The target was a bacterial TetR family transcriptional regulator.

Target sequence: MDEAAAQPDPAQDEEARPRTRIQRRNTQAILDAALEVFSAQGFRGATLDQIAEVAGLSKPNLLYYFASKEAIHVELLSGLMDTWLDPLREMDPEGEPEAEIMAYVRRKLQMARDYPRESRLFANEILQGAPRMRAAIEGELKDLVDEKAEVIRGWQAAGKIAPVHPYHLIFSIWALTQHYADFDMQVRAVLGPEGADPFPEAGRFLDTLFGRLLAP

Starting minibinder: GPLTDKEILIQVLERSIRILEAELRESDDPSERAEIEAILRVLRAALKSVKRKKEIDGKKYLMILRYVYRRTKGYISPAFAEYILALIKKYE

Computed backbone of the complex, before any changes:
Amino acid sequence: MDEAAAQPDPAQDEEARPRTRIQRRNTQAILDAALEVFSAQGFRGATLDQIAEVAGLSKPNLLYYFASKEAIHVELLSGLMDTWLDPLREMDPEGEPEAEIMAYVRRKLQMARDYPRESRLFANEILQGAPRMRAAIEGELKDLVDEKAEVIRGWQAAGKIAPVHPYHLIFSIWALTQHYADFDMQVRAVLGPEGADPFPEAGRFLDTLFGRLLAP
Amino acid sequence: GPLTDKEILIQVLERSIRILEAELRESDDPSERAEIEAILRVLRAALKSVKRKKEIDGKKYLMILRYVYRRTKGYISPAFAEYILALIKKYE
């Protein structure tokens, strides 16, 4: 790589910002509309006309940003996956291990509370064998989980947390937090009126569960 | 002489953080602000991790660059985005 390619030009970044913001806003409006339409009608039932109408854009304008319904769906799912993985990316290998893991658990549960439609859309993709997300799962998601599993192993080798299987720990955190979004109707139906908001009690239960599991 | 992988990552991360901090200052949309803040937390965590290491393996290098490209390309210039993409393609 030549020297010019290795030294980015900051002045060019400043000049591009207003155009970039408009394009970003339109892209996000399309993705937000797609979430609504896909959630209500599924992938097969959704149309570009419906997404454009909800986004407040013409179909030709939408097509400037996304060539197809499939492209929109992949981009939406990819962004959701990043959003869910960001708390795991933030885990600090130099932090206090039990506190880092518990912060991750709490963040995941909060996301299940705040973004249940998003969680269910992604869960439905996985249950179908991840036809659109397989490469991302086998690549970037796997690489991140492998990295954080090694961090957990290091904490265990140092005697700072109990010797639990790091992959099954991570899977359990996903399962036990995402359940409250992915199976919301079942959870609320079983708990009845007292369970109108299950998240505070779920949080206390998960604090106890993982706190006991991780204790050295 | 040529920059190391660690030095390249530090430069990319620091520049991306500066750009996103400027975007955050100009944004009045709560959803956009929340997204920018989420990206900044990850970039700052990555920068801290990279600075602590004496050297960076190729897998970690690519993982960070791909995240930066994917999450910031809507905020940074096309030229900077293409520079990051070129760094990624050199290793693929």

All structures and binding effects here were computed rather than measured, and could be mistaken.

The first mutant combined V42A, R66K and Y75A, and its predicted interaction with the target suffered badly. Binder V42 had rested against target D86, R89 and E90, and Y75 against target R24, while R66 only grazed target E140. The mutant could not be placed reliably. Trimming two side chains to alanine probably removed useful packing, but no single substitution could be blamed.

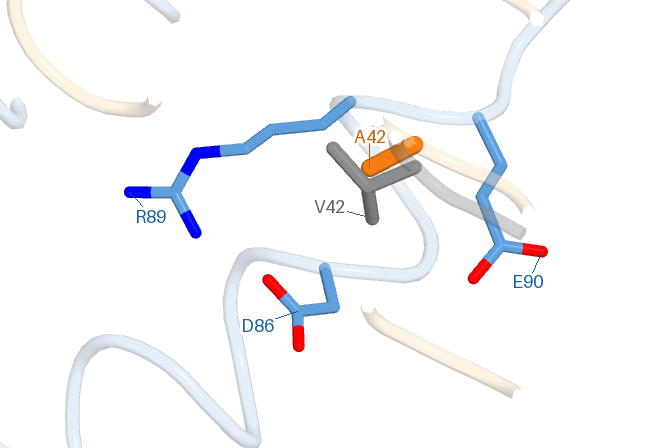
V42A laid onto the earlier pose beside target D86, R89 and E90, with the old side chain gray, the new one orange and target residues blue. Dashes in these pictures mark polar contacts in a single prediction; a bond that most other predictions lack is treated as absent in the text.

A81K was predicted to leave the binder better able to bind. Neither alanine nor lysine at this helix 4 position made steady contact with the target. Binder E26 did gain salt bridges to target R17 and R21, so the effect may have been indirect. The A81K design became the baseline.

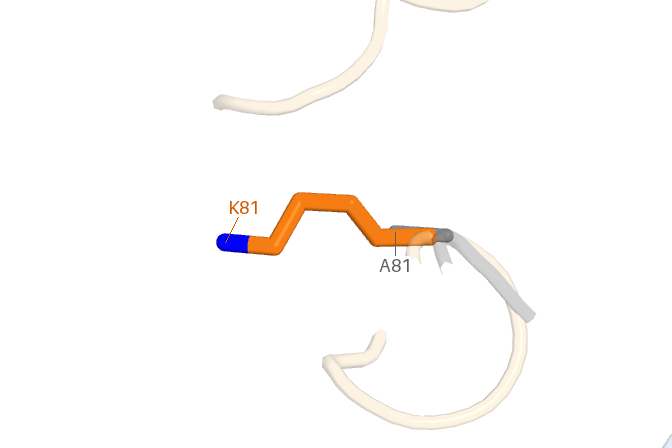
A81K, with no target residue close enough to draw.

With R70A, modelled binding fell sharply. From helix 3, the arginine had formed salt bridges with target D82 and E140, despite the like charge of target R89 nearby. Alanine had neither the reach nor the charge to replace them, and a new bridge from binder D28 to target R25 evidently did not compensate.

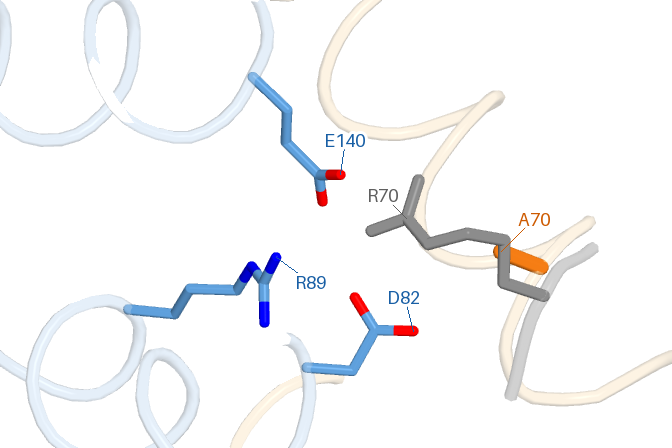
R70A with target D82, R89 and E140.

R52Y, Y75E and A79N together were computed to be very unfavorable, and gave no dependable pose. In the baseline, binder R52 paired with target D92 and lay against E94, Y75 met target R24, and A79 met target P8. Losing a positive charge beside acidic residues and making two packing positions more polar could each have hurt.

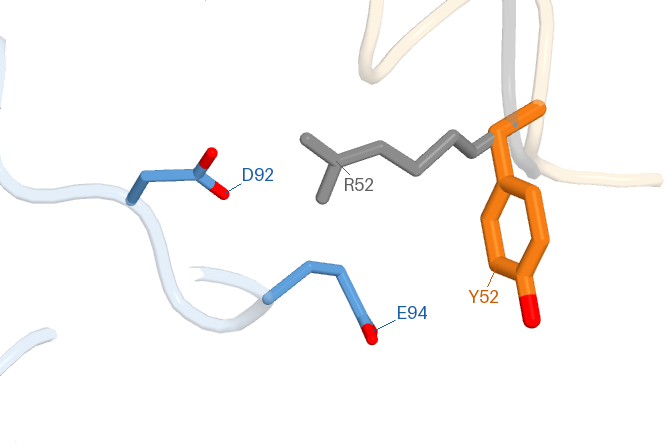
R52Y laid onto the earlier pose, with target D92 and E94.

With A45H, binding was expected to be comparable. The helix 2 alanine had hardly reached target E90, whereas histidine packed against it. The extra contact brought no clear benefit, and the baseline stayed as it was.

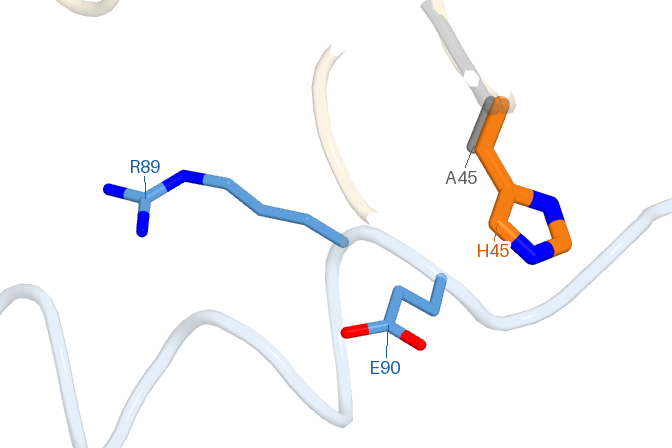
A45H with target R89 and E90.

R70L sent predicted binding steeply downward. Like alanine, leucine made no steady contact and gave up the bridges to target D82 and E140. Binder E26 also lost its bridges to target R17 and R21, although binder E23 gained packing on R17 and D28 paired with target R25. Since a small and a bulky nonpolar residue both fared badly, arginine's long reach and positive charge were probably what mattered.

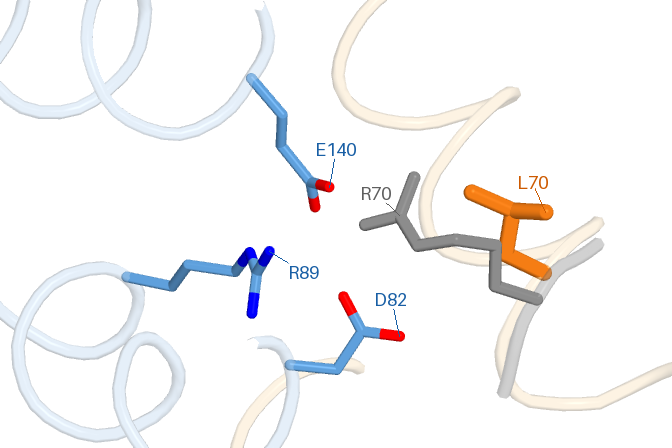
R70L with target D82, R89 and E140.

The modelled interaction suffered with Y83F. On helix 4, the tyrosine had lain along target A5, A6, Q7 and P8, but phenylalanine held no steady contact, and binder E32 lost a salt bridge to target R25. Only a hydroxyl was removed. It may have helped seat the ring against the target's N-terminal stretch, though no hydrogen bond from it was seen.

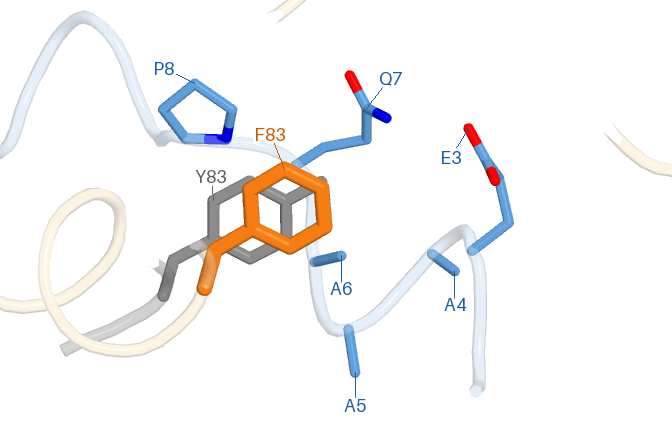
Y83F with target residues E3 through P8.

R66H, A79K and K90R together were predicted to leave the binder far less able to bind, with no trustworthy pose. Binder R66 had no steady contact in the baseline and K90 only brushed target D2, while A79 sat against target P8. Crowding that proline with a long, charged lysine was a plausible cause, but it was not tested alone.

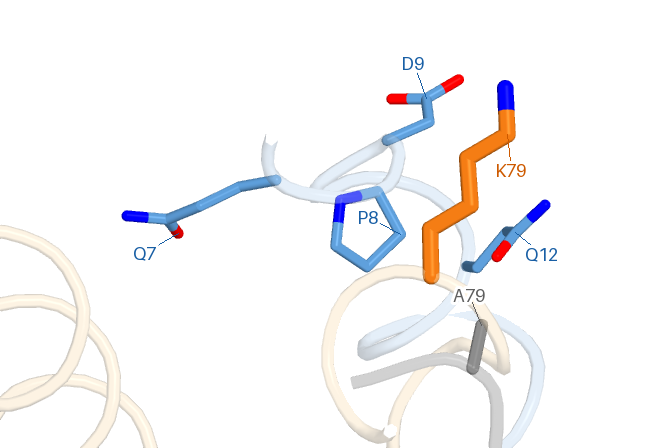
A79K laid onto the earlier pose, with target Q7, P8, D9 and Q12.

As for A34M, computed binding was essentially unaffected. The helix 2 alanine had no steady partner, and the longer methionine only just reached target Y115, apparently too lightly to matter. It was not kept.

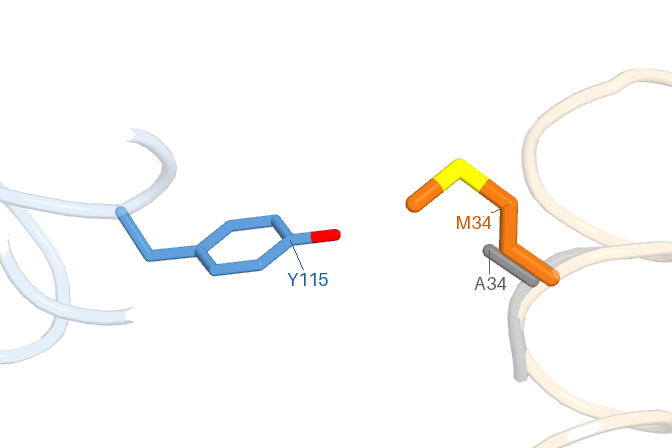
A34M with target Y115.

E35R, one position along, was favorable in the prediction. Glutamate had only skimmed target Q28, whereas arginine packed against it. The longer side chain may simply have fitted that polar surface better, as no new salt bridge appeared. E35R joined A81K in the baseline.

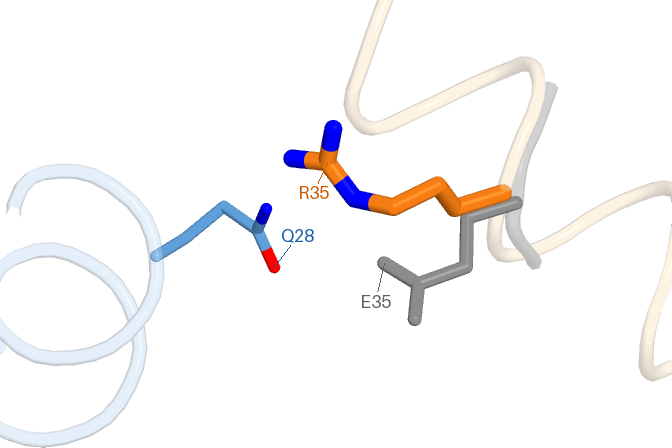
E35R with target Q28.

With Y67R, G74L and Y83A, binding was expected to be much poorer. Binder Y67 had packed against target D82, D86 and R89 and hydrogen-bonded to D86. Arginine gained a bridge to target E140, but lost the D82 and D86 contacts and put a positive charge against R89. Alanine at 83 gave up the contacts along target A4 to P8. Leucine at 74 kept the backbone hydrogen bond to target R24 and added packing on R24 and T27. Elsewhere, binder R15, I19 and V42 lost contacts with target Q7, D13 and E90, respectively. The two tyrosine losses looked the likeliest causes, though neither was isolated here.

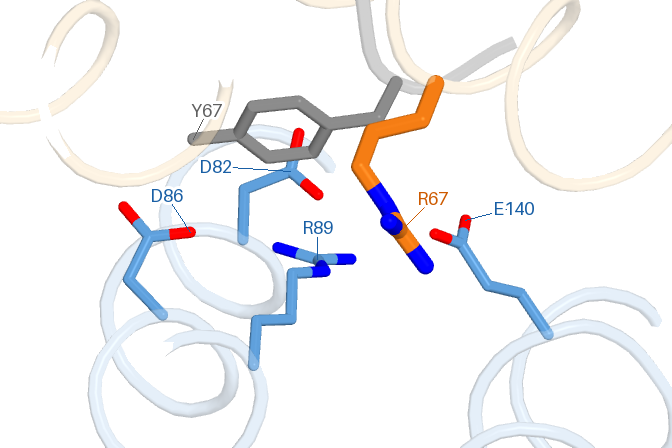
Y67R with target D82, D86, R89 and E140.

The combination of R71H, Y75W and F80I sent predicted binding far downward and left the pose uncertain. Binder R71 had packed on target D82 and bridged to D86, a job that a shorter, mostly neutral histidine would do poorly. Y75 had rested on target R24, and F80 lightly touched target P8 and D13. Every mutant that replaced Y75 had now lost a reliable pose, but always with other substitutions present.

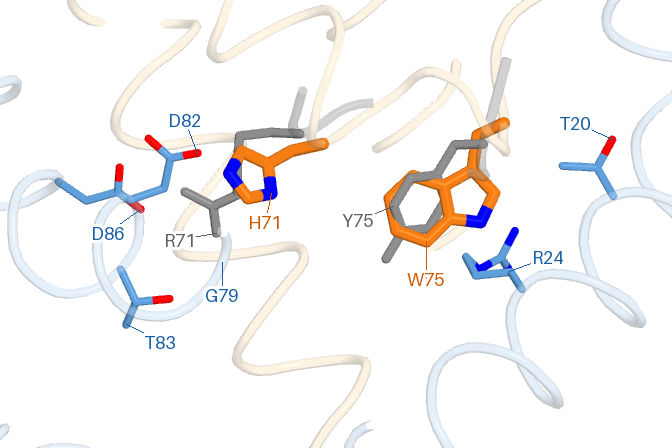
R71H and Y75W laid onto the earlier pose, with target T20, R24, G79, D82, T83 and D86.

The computed interaction was about the same with A45F. The ring spread over target R89, E90 and D92, where alanine had scarcely met E90. As with histidine, more contact on this charged patch did not by itself help, and the baseline was unchanged.

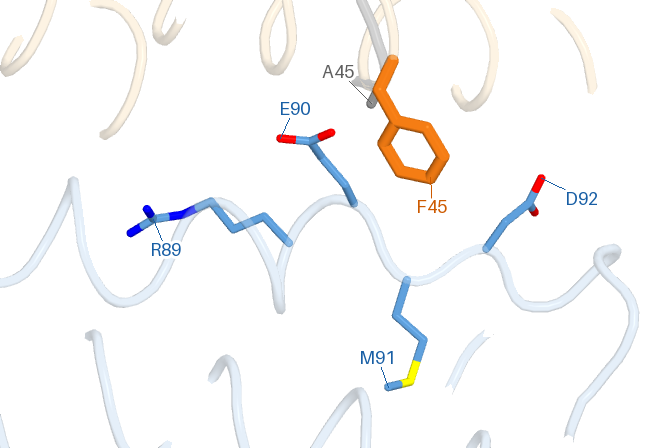
A45F with target R89, E90, M91 and D92.

A22E, A45F and G74L together were predicted to make the binder better able to bind. On helix 1, glutamate turned a glancing contact with target R17 into packing and a salt bridge. F45 again covered target R89, E90 and D92, and the loop residue L74 added packing on target R24 and T27 while keeping its backbone hydrogen bond. Since A45F alone had been neutral, the gain probably came from the other two or from the combination. All three entered the baseline.

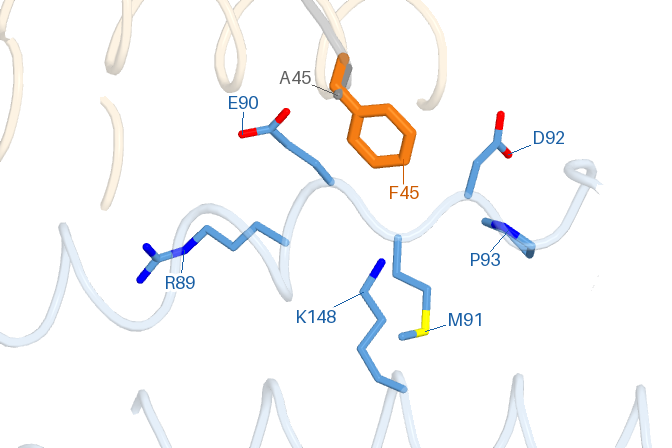
A45F in the triple mutant, with target R89, E90, M91, D92, P93 and K148.

For I19V, modelled binding hardly moved. Both branched side chains packed from helix 1 against target D13, so isoleucine's extra carbon seemed dispensable. The baseline kept I19.

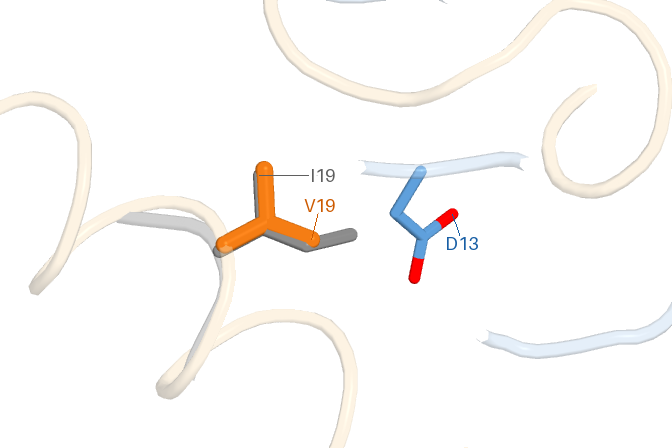
I19V with target D13.

K73R had no appreciable predicted effect. Lysine and arginine at the end of helix 3 each formed a salt bridge with target E75, suggesting that either positive side chain would serve. K73 stayed.

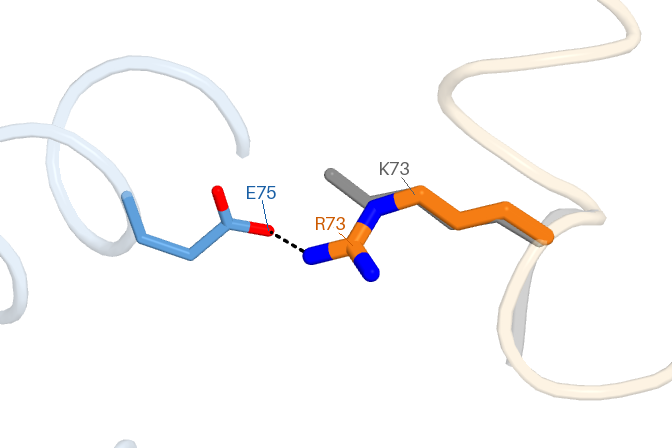
K73R with target E75.

With F80L, binding was again expected to be comparable. Leucine packed against target P8 as phenylalanine had, so this helix 4 contact did not appear to need an aromatic ring. The substitution was not adopted.

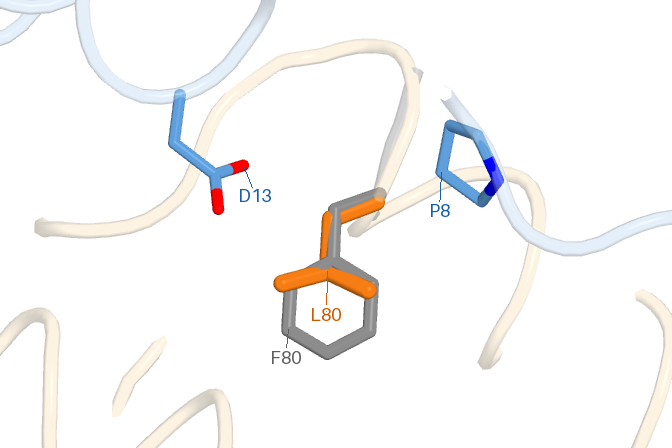
F80L with target P8 and D13.

The best design carried A22E, E35R, A45F, G74L and A81K. It was predicted to bind far better than the starting minibinder, with a confidently modelled interface.

Final sequence: GPLTDKEILIQVLERSIRILEEELRESDDPSERARIEAILRVLRFALKSVKRKKEIDGKKYLMILRYVYRRTKLYISPAFKEYILALIKKYE

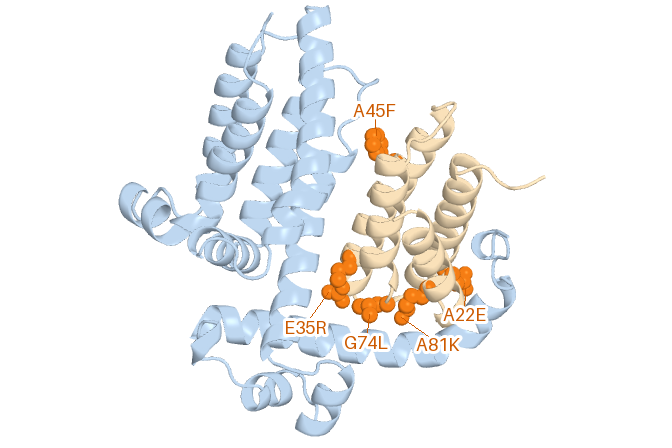
The final complex, with the target pale blue, the binder pale orange and the side chains that differ from the start as orange spheres.

Overall, the predictions favored a binder whose charges complemented each part of the target. The clearest requirement was arginine at binder position 70, between target D82 and E140. The best design surrounded it with Y67 and R71 on target D82 and D86, and reached further acidic residues through binder R41, K48, R52, K59, K60 and K73. Facing target R17, R21 and R24, it used glutamates at 22, 23, 26 and 32.

For packing, the predictions favored tyrosine at 83 along the target's N-terminal stretch, where binder R15 also hydrogen-bonded, and arginine at 35 against target Q28. Lysine at 81 helped without a steady contact, and leucine at 74 was supported only as part of a combination. Positions 19, 73 and 80 tolerated conservative swaps, while extra bulk at 34 or 45 did little alone. The changes to avoid were nonpolar residues at 70 and loss of the Y83 hydroxyl. Replacing binder V42, R52, Y67, R71, Y75 or A79 also looked risky, although that evidence came only from mutants with several substitutions.